Client: The target is the NADPH-dependent FMN reductase-like domain-containing protein from Synergistes jonesii, and the binder is a 70-residue minibinder.
Target sequence: MYFINGSPRTNGNTAVLLDKAMEGAKAAGVETERIDLYKLDYKGCASCFACKLKGGGSKGRCVQKDGLSPLLEALRDAGAVVIGSPVYFFNITGATQSFLERFFYPYGLYTEETTCFPRRIPSAFIYTMNMKEDAAHEAGVIANLRPGQIFAARLLGEESEALFSFDTKQFDDYGRYEASKFSEKEKIERLRLQFPLDCRAAFEMGKRIAERSGVK
Starting design: GLTLEQVREYIEAHEEYLEQLQNELAEVEAEPDSPGTEEEKAWLRQEIREVKEDLEILYAERARQEAAAQ

In silico complex, binder last:
């Protein structure tokens, strides 16, 4: 199974949740590998349309050669894929978006068969954001992220899951003076209560995705 | 407000996360030093400190609610 880290950080909340999902997959007996996209030198789709040429033998392969090319080839043999990204401008990182263009677009068909991906594999997305859940819904962030699951399911052949981690790190706009102003109730309300539960959810998702993959 | 059951669940989850962070820090400390490992250790130490602070608040709340239930 491949775990795609779309964060520029090799640590941090996105990496932690991906690593928890990897532990879940390992508990199901599946080999795992994390790929940090920001360590790779690549660009998004160049709009060359070589992957769409009729009669060509390149179906499902992007012809652009760069630091992403080995990962794209390895993913053809993957039993499952989990993609994690922080949300910066109400969407995934640019590195993650560019990866999805290079990974998904070549497999899309404009026929009754909607994909030429060689197998049916499960997938999941992990999103981290410094927003409360209600605020993310009101801002349209959750709606903006839904096409990722829809297209993954269409192209990879199985339902795609999503894990949303809200309040993953609040901006430290309180200094020591602000902390002294808070009542006990206000202190509890400002705790990062959910993130350890998100870690449990990530573990269970990784285990579930690995079990669905049928890969050993 | 949180119920006592919710407070206990949050404590358990935070304690599990803390143990994982401490285990990861120990593994990184056993590696040769590099700019990457120094950054990772710094992040882990900060995260551990924050989780311990959160647990102190949760322990106080549990004690308060348990006393009120007697």
């Amino acid at each position: 199974m491949y775990f795609i880290n779309g964060s520029p950080r090799t640590n941090g909340n996105t990496a932690v949740l991906l690593d928890k999902a990897m532990e879940g997959a390992k508990a199901a007996g599946v080999e795992t590998e994390r790929i940090d996209l920001y360590k790779l030198d690549y660009k998004g789709c160049a709009s060359c349309f070589a992957c769409k040429l009729k009669g060509g033998g390149s179906k499902g392969r992007c012809v652009q050669k760069d630091g992403l090319s080995p990962l794209l080839e390895a993913l053809r043999d993957a039993g499952a894929v989990v993609i994690g990204s922080p949300v910066y401008f109400f969407n995934i990182t640019g590195a993650t978006q560019s990866f999805l263009e290079r990974f998904f677009y070549p497999y899309g068909l404009y026929t009754e068969e909607t994909t030429c991906f060689p197998r049916r594999i499960p997938s999941a997305f992990i999103y981290t954001m410094n927003m409360k859940e209600d605020a993310a819904h009101e801002a349209g962030v959750i709606a903006n992220l839904r096409p990722g699951q829809i297209f993954a399911a269409r192209l990879l052949g199985e339902e795609s899951e999503a894990l949303f981690s809200f309040d993953t790190k609040q901006f430290d706009d309180y200094g020591r003076y602000e902390a002294s102003k808070f009542s006990e109730k206000e202190k509890i309300e400002r705790l990062r209560l959910q993130f350890p539960l998100d870690c449990r959810a990530a573990f269970e998702m990784g285990k579930r995705i690995a079990e669905r993959s049928g890969v050993k | 407000g949180l119920t006592l059951e919710q407070v206990r669940e949050y404590i358990e989850a935070h304690e599990e996360y803390l143990e994982q962070l401490q285990n990861e820090l120990a593994e990184v400390e056993a590696e040769p030093d590099s700019p990457g490992t120094e950054e990772e250790k710094a992040w882990l130490r900060q995260e551990i400190r924050e989780v311990k602070e959160d647990l102190e608040i949760l322990y106080a709340e549990r004690a308060r609610q348990e006393a009120a239930a007697q």
How does the starting design sit?

Consultant: Two binder helices lie against the target. On helix 1, Y10, A13 and Y17 cover a greasy patch around the target's L193, F195, P196 and L197, while E12 and E16 form salt bridges with its R200. On helix 2, W43 rests on the target's N11, G12 and V16, E47 pairs with R192, and R64 pairs with E184. Structures and binding changes alike are a model's predictions here; nothing has been measured.

Client: The first candidate has W to F at position 43 and D to N at position 54, both on helix 2. What happens?

Consultant: The pair is predicted to be beneficial, so it becomes the template. F43 keeps W43's contacts with the target's N11, G12 and V16 using a smaller ring. D54 only touched L191; N54 hydrogen-bonds to the backbone of R192, a bond H14 made before and now gives up. Perhaps a neutral amide suits that spot better than a charged acid, but the two substitutions aren't separated.

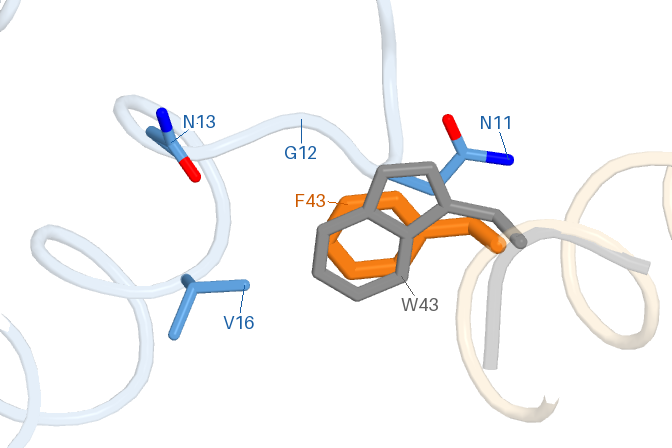
W to F at position 43, with the old side chain in gray, the new one in orange and the target's N11, G12, N13 and V16 in blue. These views use one predicted model apiece and draw its polar contacts as dashes; only those that persist from model to model count as bonds in the text.

Client: Next, Q to F at position 20, late in helix 1, and A to L at position 69, near the end of helix 2?

Consultant: This candidate is predicted to bind more tightly, and it is the new template. Q20 had a hydrogen bond to the target's K20; F20 instead lies across D19, K20 and E23. The likely reason is that a broad ring covers more of this helix, including the carbon portions of its charged side chains. Neither A69 nor L69 has a steady contact, so the interface shows no role for that change.

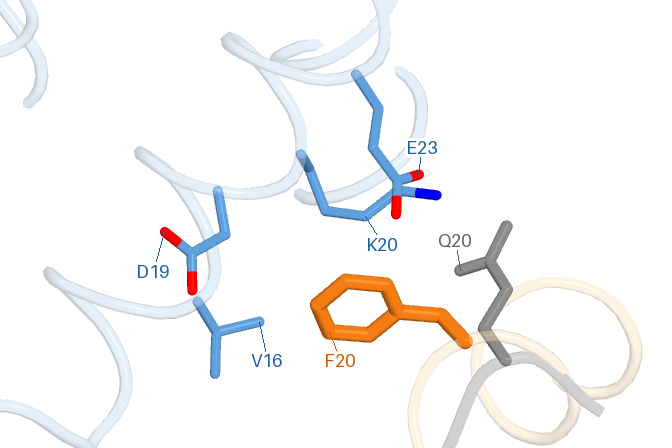
Q to F at position 20, shown with the target's V16, D19, K20 and E23.

Client: What about four together: E to Q at position 9, A to M at 13, Y to R at 17 and E to D at 40?

Consultant: The set is computed to be strongly unfavorable, and the template stands. In the template, E9 touches the target's L197, A13 sits on P196 and L197, Y17 fills a pocket of contacts with V16, F195, P196 and C199, and E40 just grazes N11. The model finds no reliable placement for the variant, so its new contacts can't be read. Putting a charged arginine where Y17 meets mostly nonpolar residues is a plausible cause, though not an isolated one.

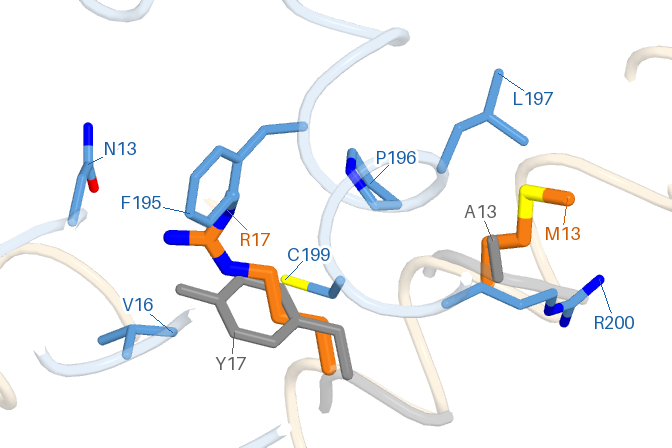
Y to R at position 17 and A to M at position 13, shown with the target's N13, V16, F195, P196, L197, C199 and R200.

Client: And E to W at position 12 with L to R at position 58?

Consultant: Together they are predicted to be highly deleterious, so the template is unchanged. E12 pairs with the target's R200, and L58, on helix 2, sits against L193. Again no dependable pose emerges. Tryptophan cannot replace the lost negative charge, and arginine brings charge to a greasy contact; either could contribute.

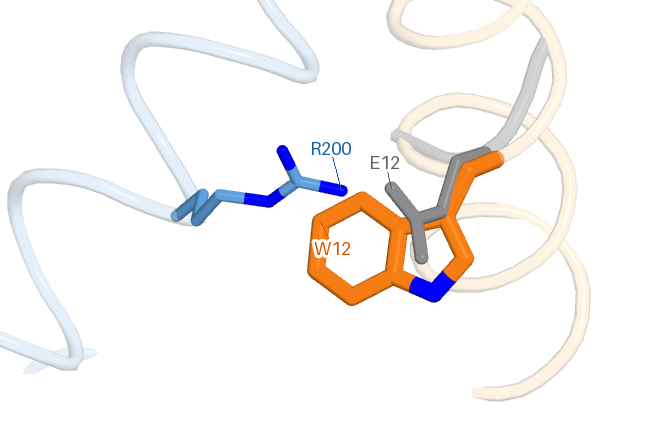
E to W at position 12, laid onto the earlier design's pose, with the target's R200.

Client: The next candidate has Y to F at position 10 and F to M at position 20, both on helix 1.

Consultant: It is predicted to bind far more weakly, and the template stays. F10 keeps Y10's contacts with the target's L193 and L197. M20 holds on to K20 but loses D19 and E23, perhaps because a narrow, flexible chain covers less than a ring. The contacts alone don't account for so large a drop, and the loss of the tyrosine's hydroxyl may matter too.

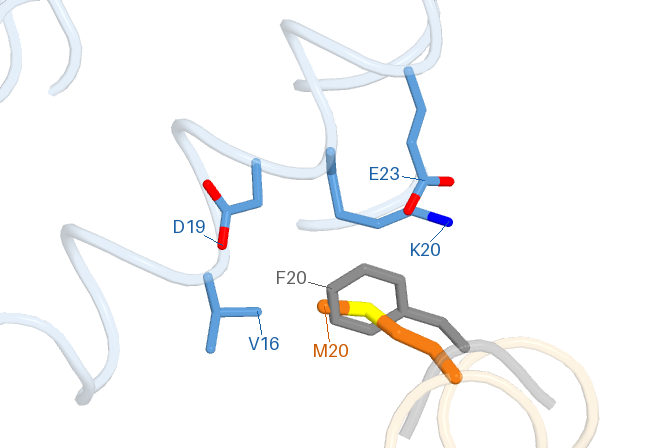
F to M at position 20, shown with the target's V16, D19, K20 and E23.

Client: H to V at position 14, and N to V at position 54?

Consultant: The model rates this pair strongly unfavorable, so neither is carried forward. H14 touches the target's L193 and P196; V14 keeps only P196. N54 contacts L191 and hydrogen-bonds to R192's backbone, whereas V54 retains just L191. Valine's side chain cannot hydrogen-bond, which probably hurts at 54. Y17 and F43 also lose their contacts with V16.

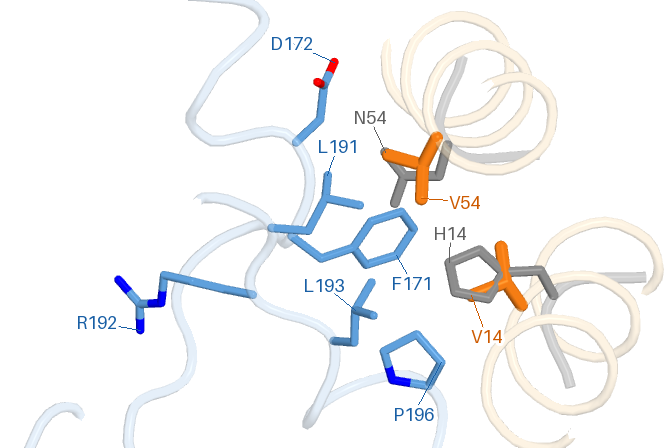
N to V at position 54 and H to V at position 14, shown with the target's F171, D172, L191, R192, L193 and P196.

Client: Now E to Q at position 12, E to N at 16, E to Y at 40 and F to S at 43.

Consultant: These four are predicted to be deleterious, and the template remains. The salt bridges from E12 and E16 to the target's R200 disappear, and S43 has none of F43's contacts with N11, G12 and V16. Y40 does gain E23, and the binder shifts, bringing E47 to the target's K20. The new contacts seem not to repay the lost charge pairs and ring, but the shift blurs individual blame.

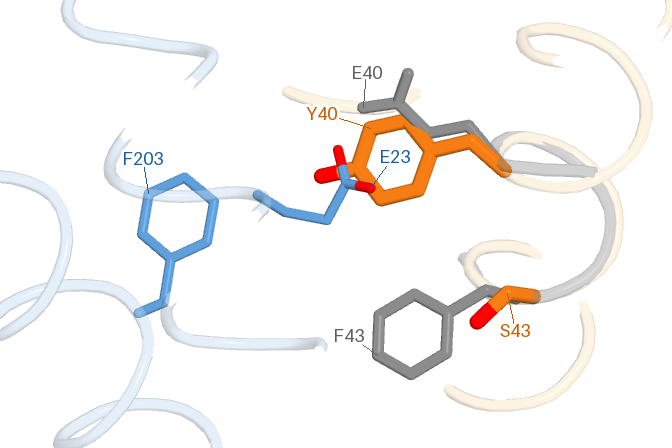
F to S at position 43 and E to Y at position 40, the old binder laid onto the new pose, with the target's E23 and F203.

Client: What of G to E at position 36 and E to N at position 40, both early in helix 2?

Consultant: They are predicted to be beneficial and join the template. G36 had no steady contact; E36 hydrogen-bonds to the target's T10 and forms a salt bridge with K39. E40 only grazed N11, while N40 hydrogen-bonds to both T10 and N11. Polar side chains plausibly suit this polar loop, with the acid answering a nearby lysine.

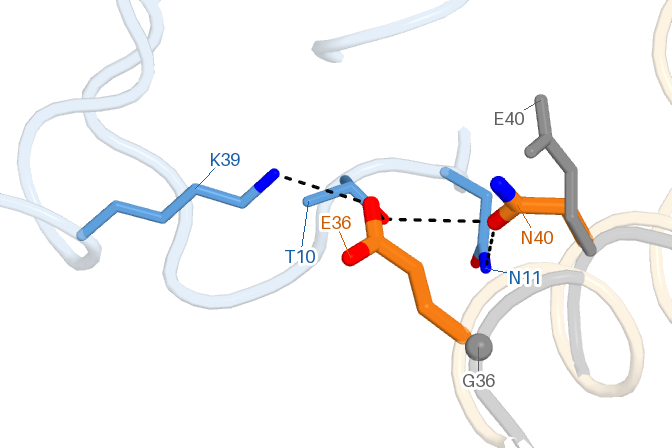
E to N at position 40 and G to E at position 36, shown with the target's T10, N11 and K39.

Client: Then L to P at position 2, E to K at 24, P to E at 35 and E to D at 39?

Consultant: This candidate is computed to be favorable, and all four substitutions enter the template. P2, in the leading loop, still touches the target's I188. E24 sat near the like-charged D19 and E23; K24 forms a salt bridge with D19. E39 barely met N11, but D39 pairs with R9 and hydrogen-bonds to N11. Position 35 has no steady contact either way. Better charge matching at 24 and 39 is the likeliest reason.

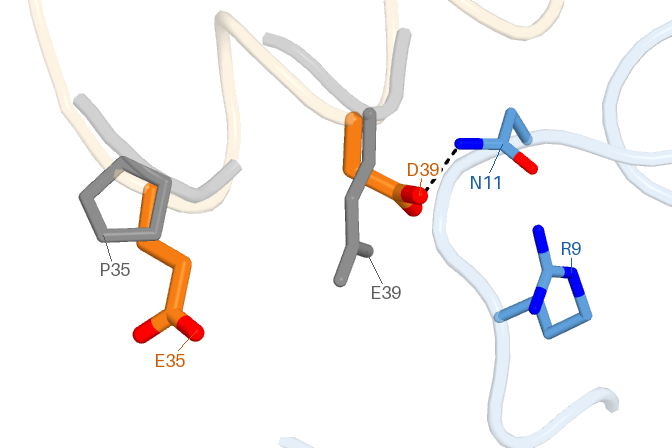
E to D at position 39 and P to E at position 35, shown with the target's R9 and N11.

Client: F to M at position 20 again, this time with E to I at position 50 on helix 2?

Consultant: The combination is predicted to bind more weakly, so the template holds. M20 gains the target's V16 and keeps K20, but leaves D19 and E23. I50 has no steady contact, whereas E50 pairs with R192. Losing that charge pair is a reasonable explanation, with the lost ring at 20 a possible second.

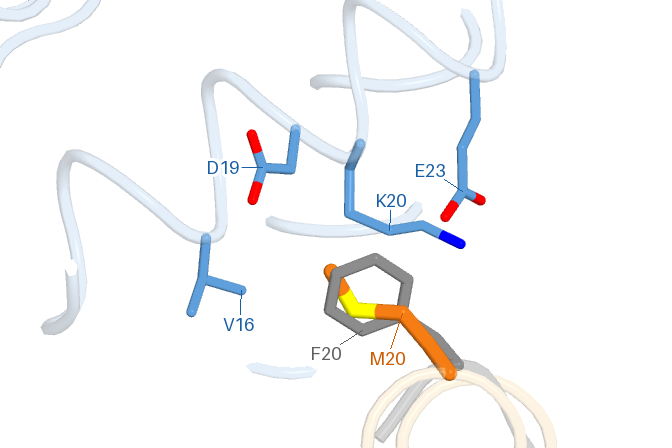
F to M at position 20, shown with the target's V16, D19, K20 and E23.

Client: Y to D at position 10 with E to Y at position 50?

Consultant: Unfavorable, by the model's account, and not adopted. Y10 lies on the target's L193 and L197, which D10 barely reaches; a small charged group is a poor match for two leucines. Y50 also forfeits the salt bridge with R192. The pose moves as well, so the shares can't be divided.

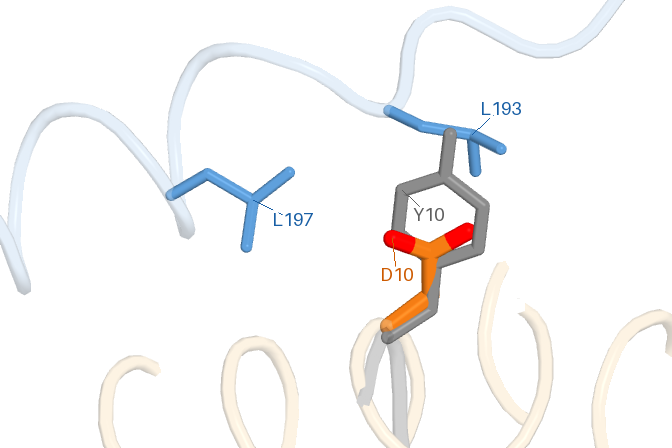
Y to D at position 10, shown with the target's L193 and L197.

Client: E to Q at position 9 and F to W at position 20?

Consultant: The pair is predicted to be neutral, and the template is kept. Q9 only grazes the target's L197 and R200. W20 covers D19, K20 and E23 as F20 does, adding V16 and a hydrogen bond to E23. Against that, K24 loses its salt bridge with D19, and N40 its hydrogen bond to T10. Gains and losses may simply offset.

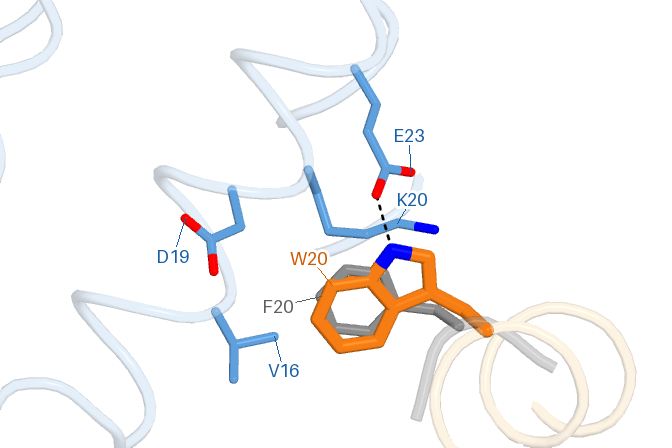
F to W at position 20, shown with the target's V16, D19, K20 and E23.

Client: E to D at position 12 and H to V at position 14?

Consultant: Predicted to be deleterious, this candidate leaves the template as it was. D12 barely reaches the target's R200, probably because aspartate is shorter than glutamate, and the salt bridge goes. V14 keeps P196 but not L193. E50's salt bridge with R192 also disappears.

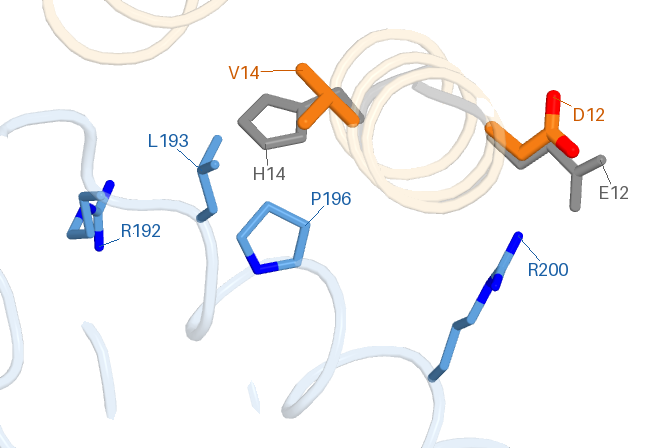
H to V at position 14 and E to D at position 12, shown with the target's R192, L193, P196 and R200.

Client: H to D at position 14, E to Y at 16, F to S at 43 and E to Y at 53?

Consultant: The model puts this set far below the template, which stays. D14 loses the target's L193, Y16 gives up the salt bridge with R200, and S43 again leaves N11, G12 and V16 uncovered. Y53 does gain R176 and L191, where E53 had no steady contact. That gain evidently doesn't offset the rest, though no single substitution can be blamed.

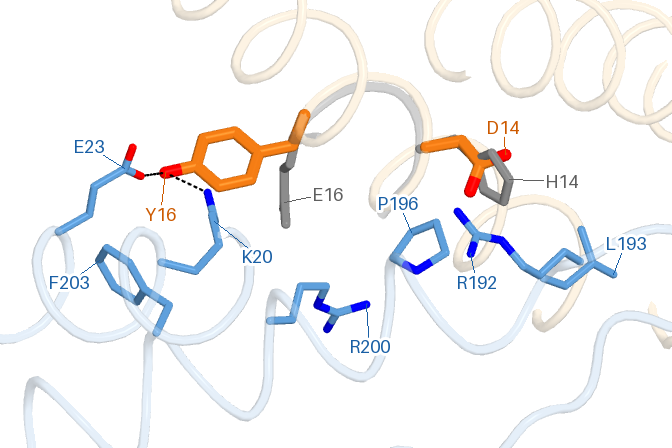
H to D at position 14 and E to Y at position 16, shown with the target's K20, E23, R192, L193, P196, R200 and F203.

Client: And E to I at position 9 with R to Q at position 64, near the end of helix 2?

Consultant: Predicted to be neutral, so the template is retained. I9 grazes the target's L197 and R200, where E9 rests on L197. Q64 barely touches E184 and loses R64's salt bridge. That bridge may be worth little, or a gain at position 9 may mask its loss.

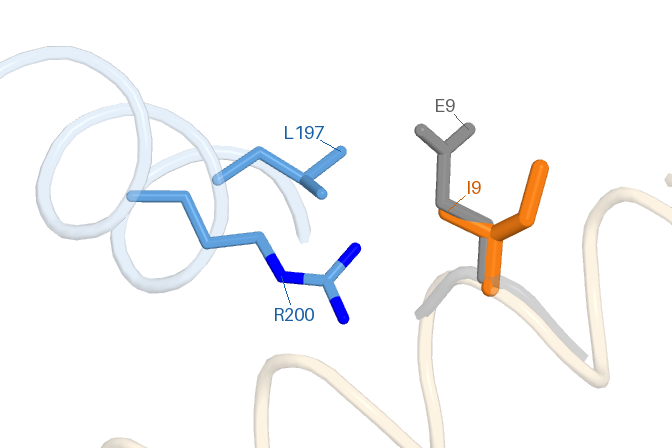
E to I at position 9, shown with the target's L197 and R200.

Client: Which design comes out best overall?

Consultant: The template formed by the P2, K24, E35 and D39 candidate, which also carries F20, E36, N40, F43, N54 and L69. It is predicted to bind far more tightly than the starting design.
Final design: GPTLEQVREYIEAHEEYLEFLQNKLAEVEAEPDSEETEDNKAFLRQEIREVKENLEILYAERARQEAALQ

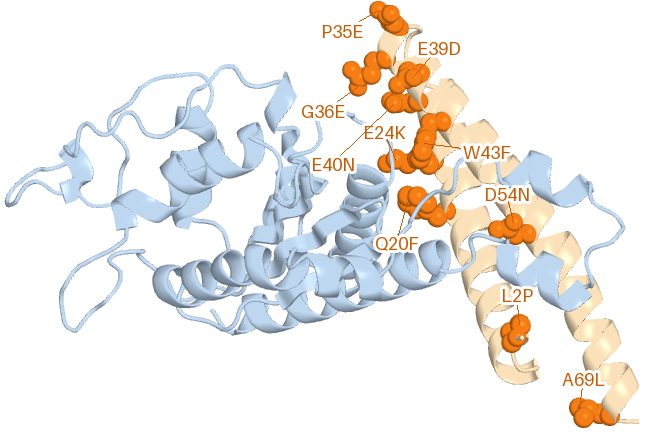
The whole final complex, with the target in pale blue, the binder in pale orange and the side chains that differ from the start as orange spheres.

Client: So what does this target want from a binder?

Consultant: The predictions favor aromatic rings at 10, 17, 20 and 43. Y10 and Y17 cover the greasy patch, F43 covers N11, G12 and V16, and F20 lies along D19, K20 and E23. Tryptophan at 20 looks tolerable; methionine there appears only in losing pairs.

They also favor acids facing the target's arginines: E12 and E16 toward R200, E47 and E50 toward R192, D39 toward R9. At 12, even aspartate sits in a losing pair, so length may count. K24 suits D19, E36 suits K39, and N40 and N54 supply hydrogen bonds. H14 is best kept, as valine and aspartate both occur only in losing sets, while position 9 seems more forgiving.

What to avoid is charge against the leucines and proline, small or polar replacements for the rings, and neutral residues where an arginine needs a partner. Most of these substitutions were tried in combination, so each lesson is a lean rather than a proof.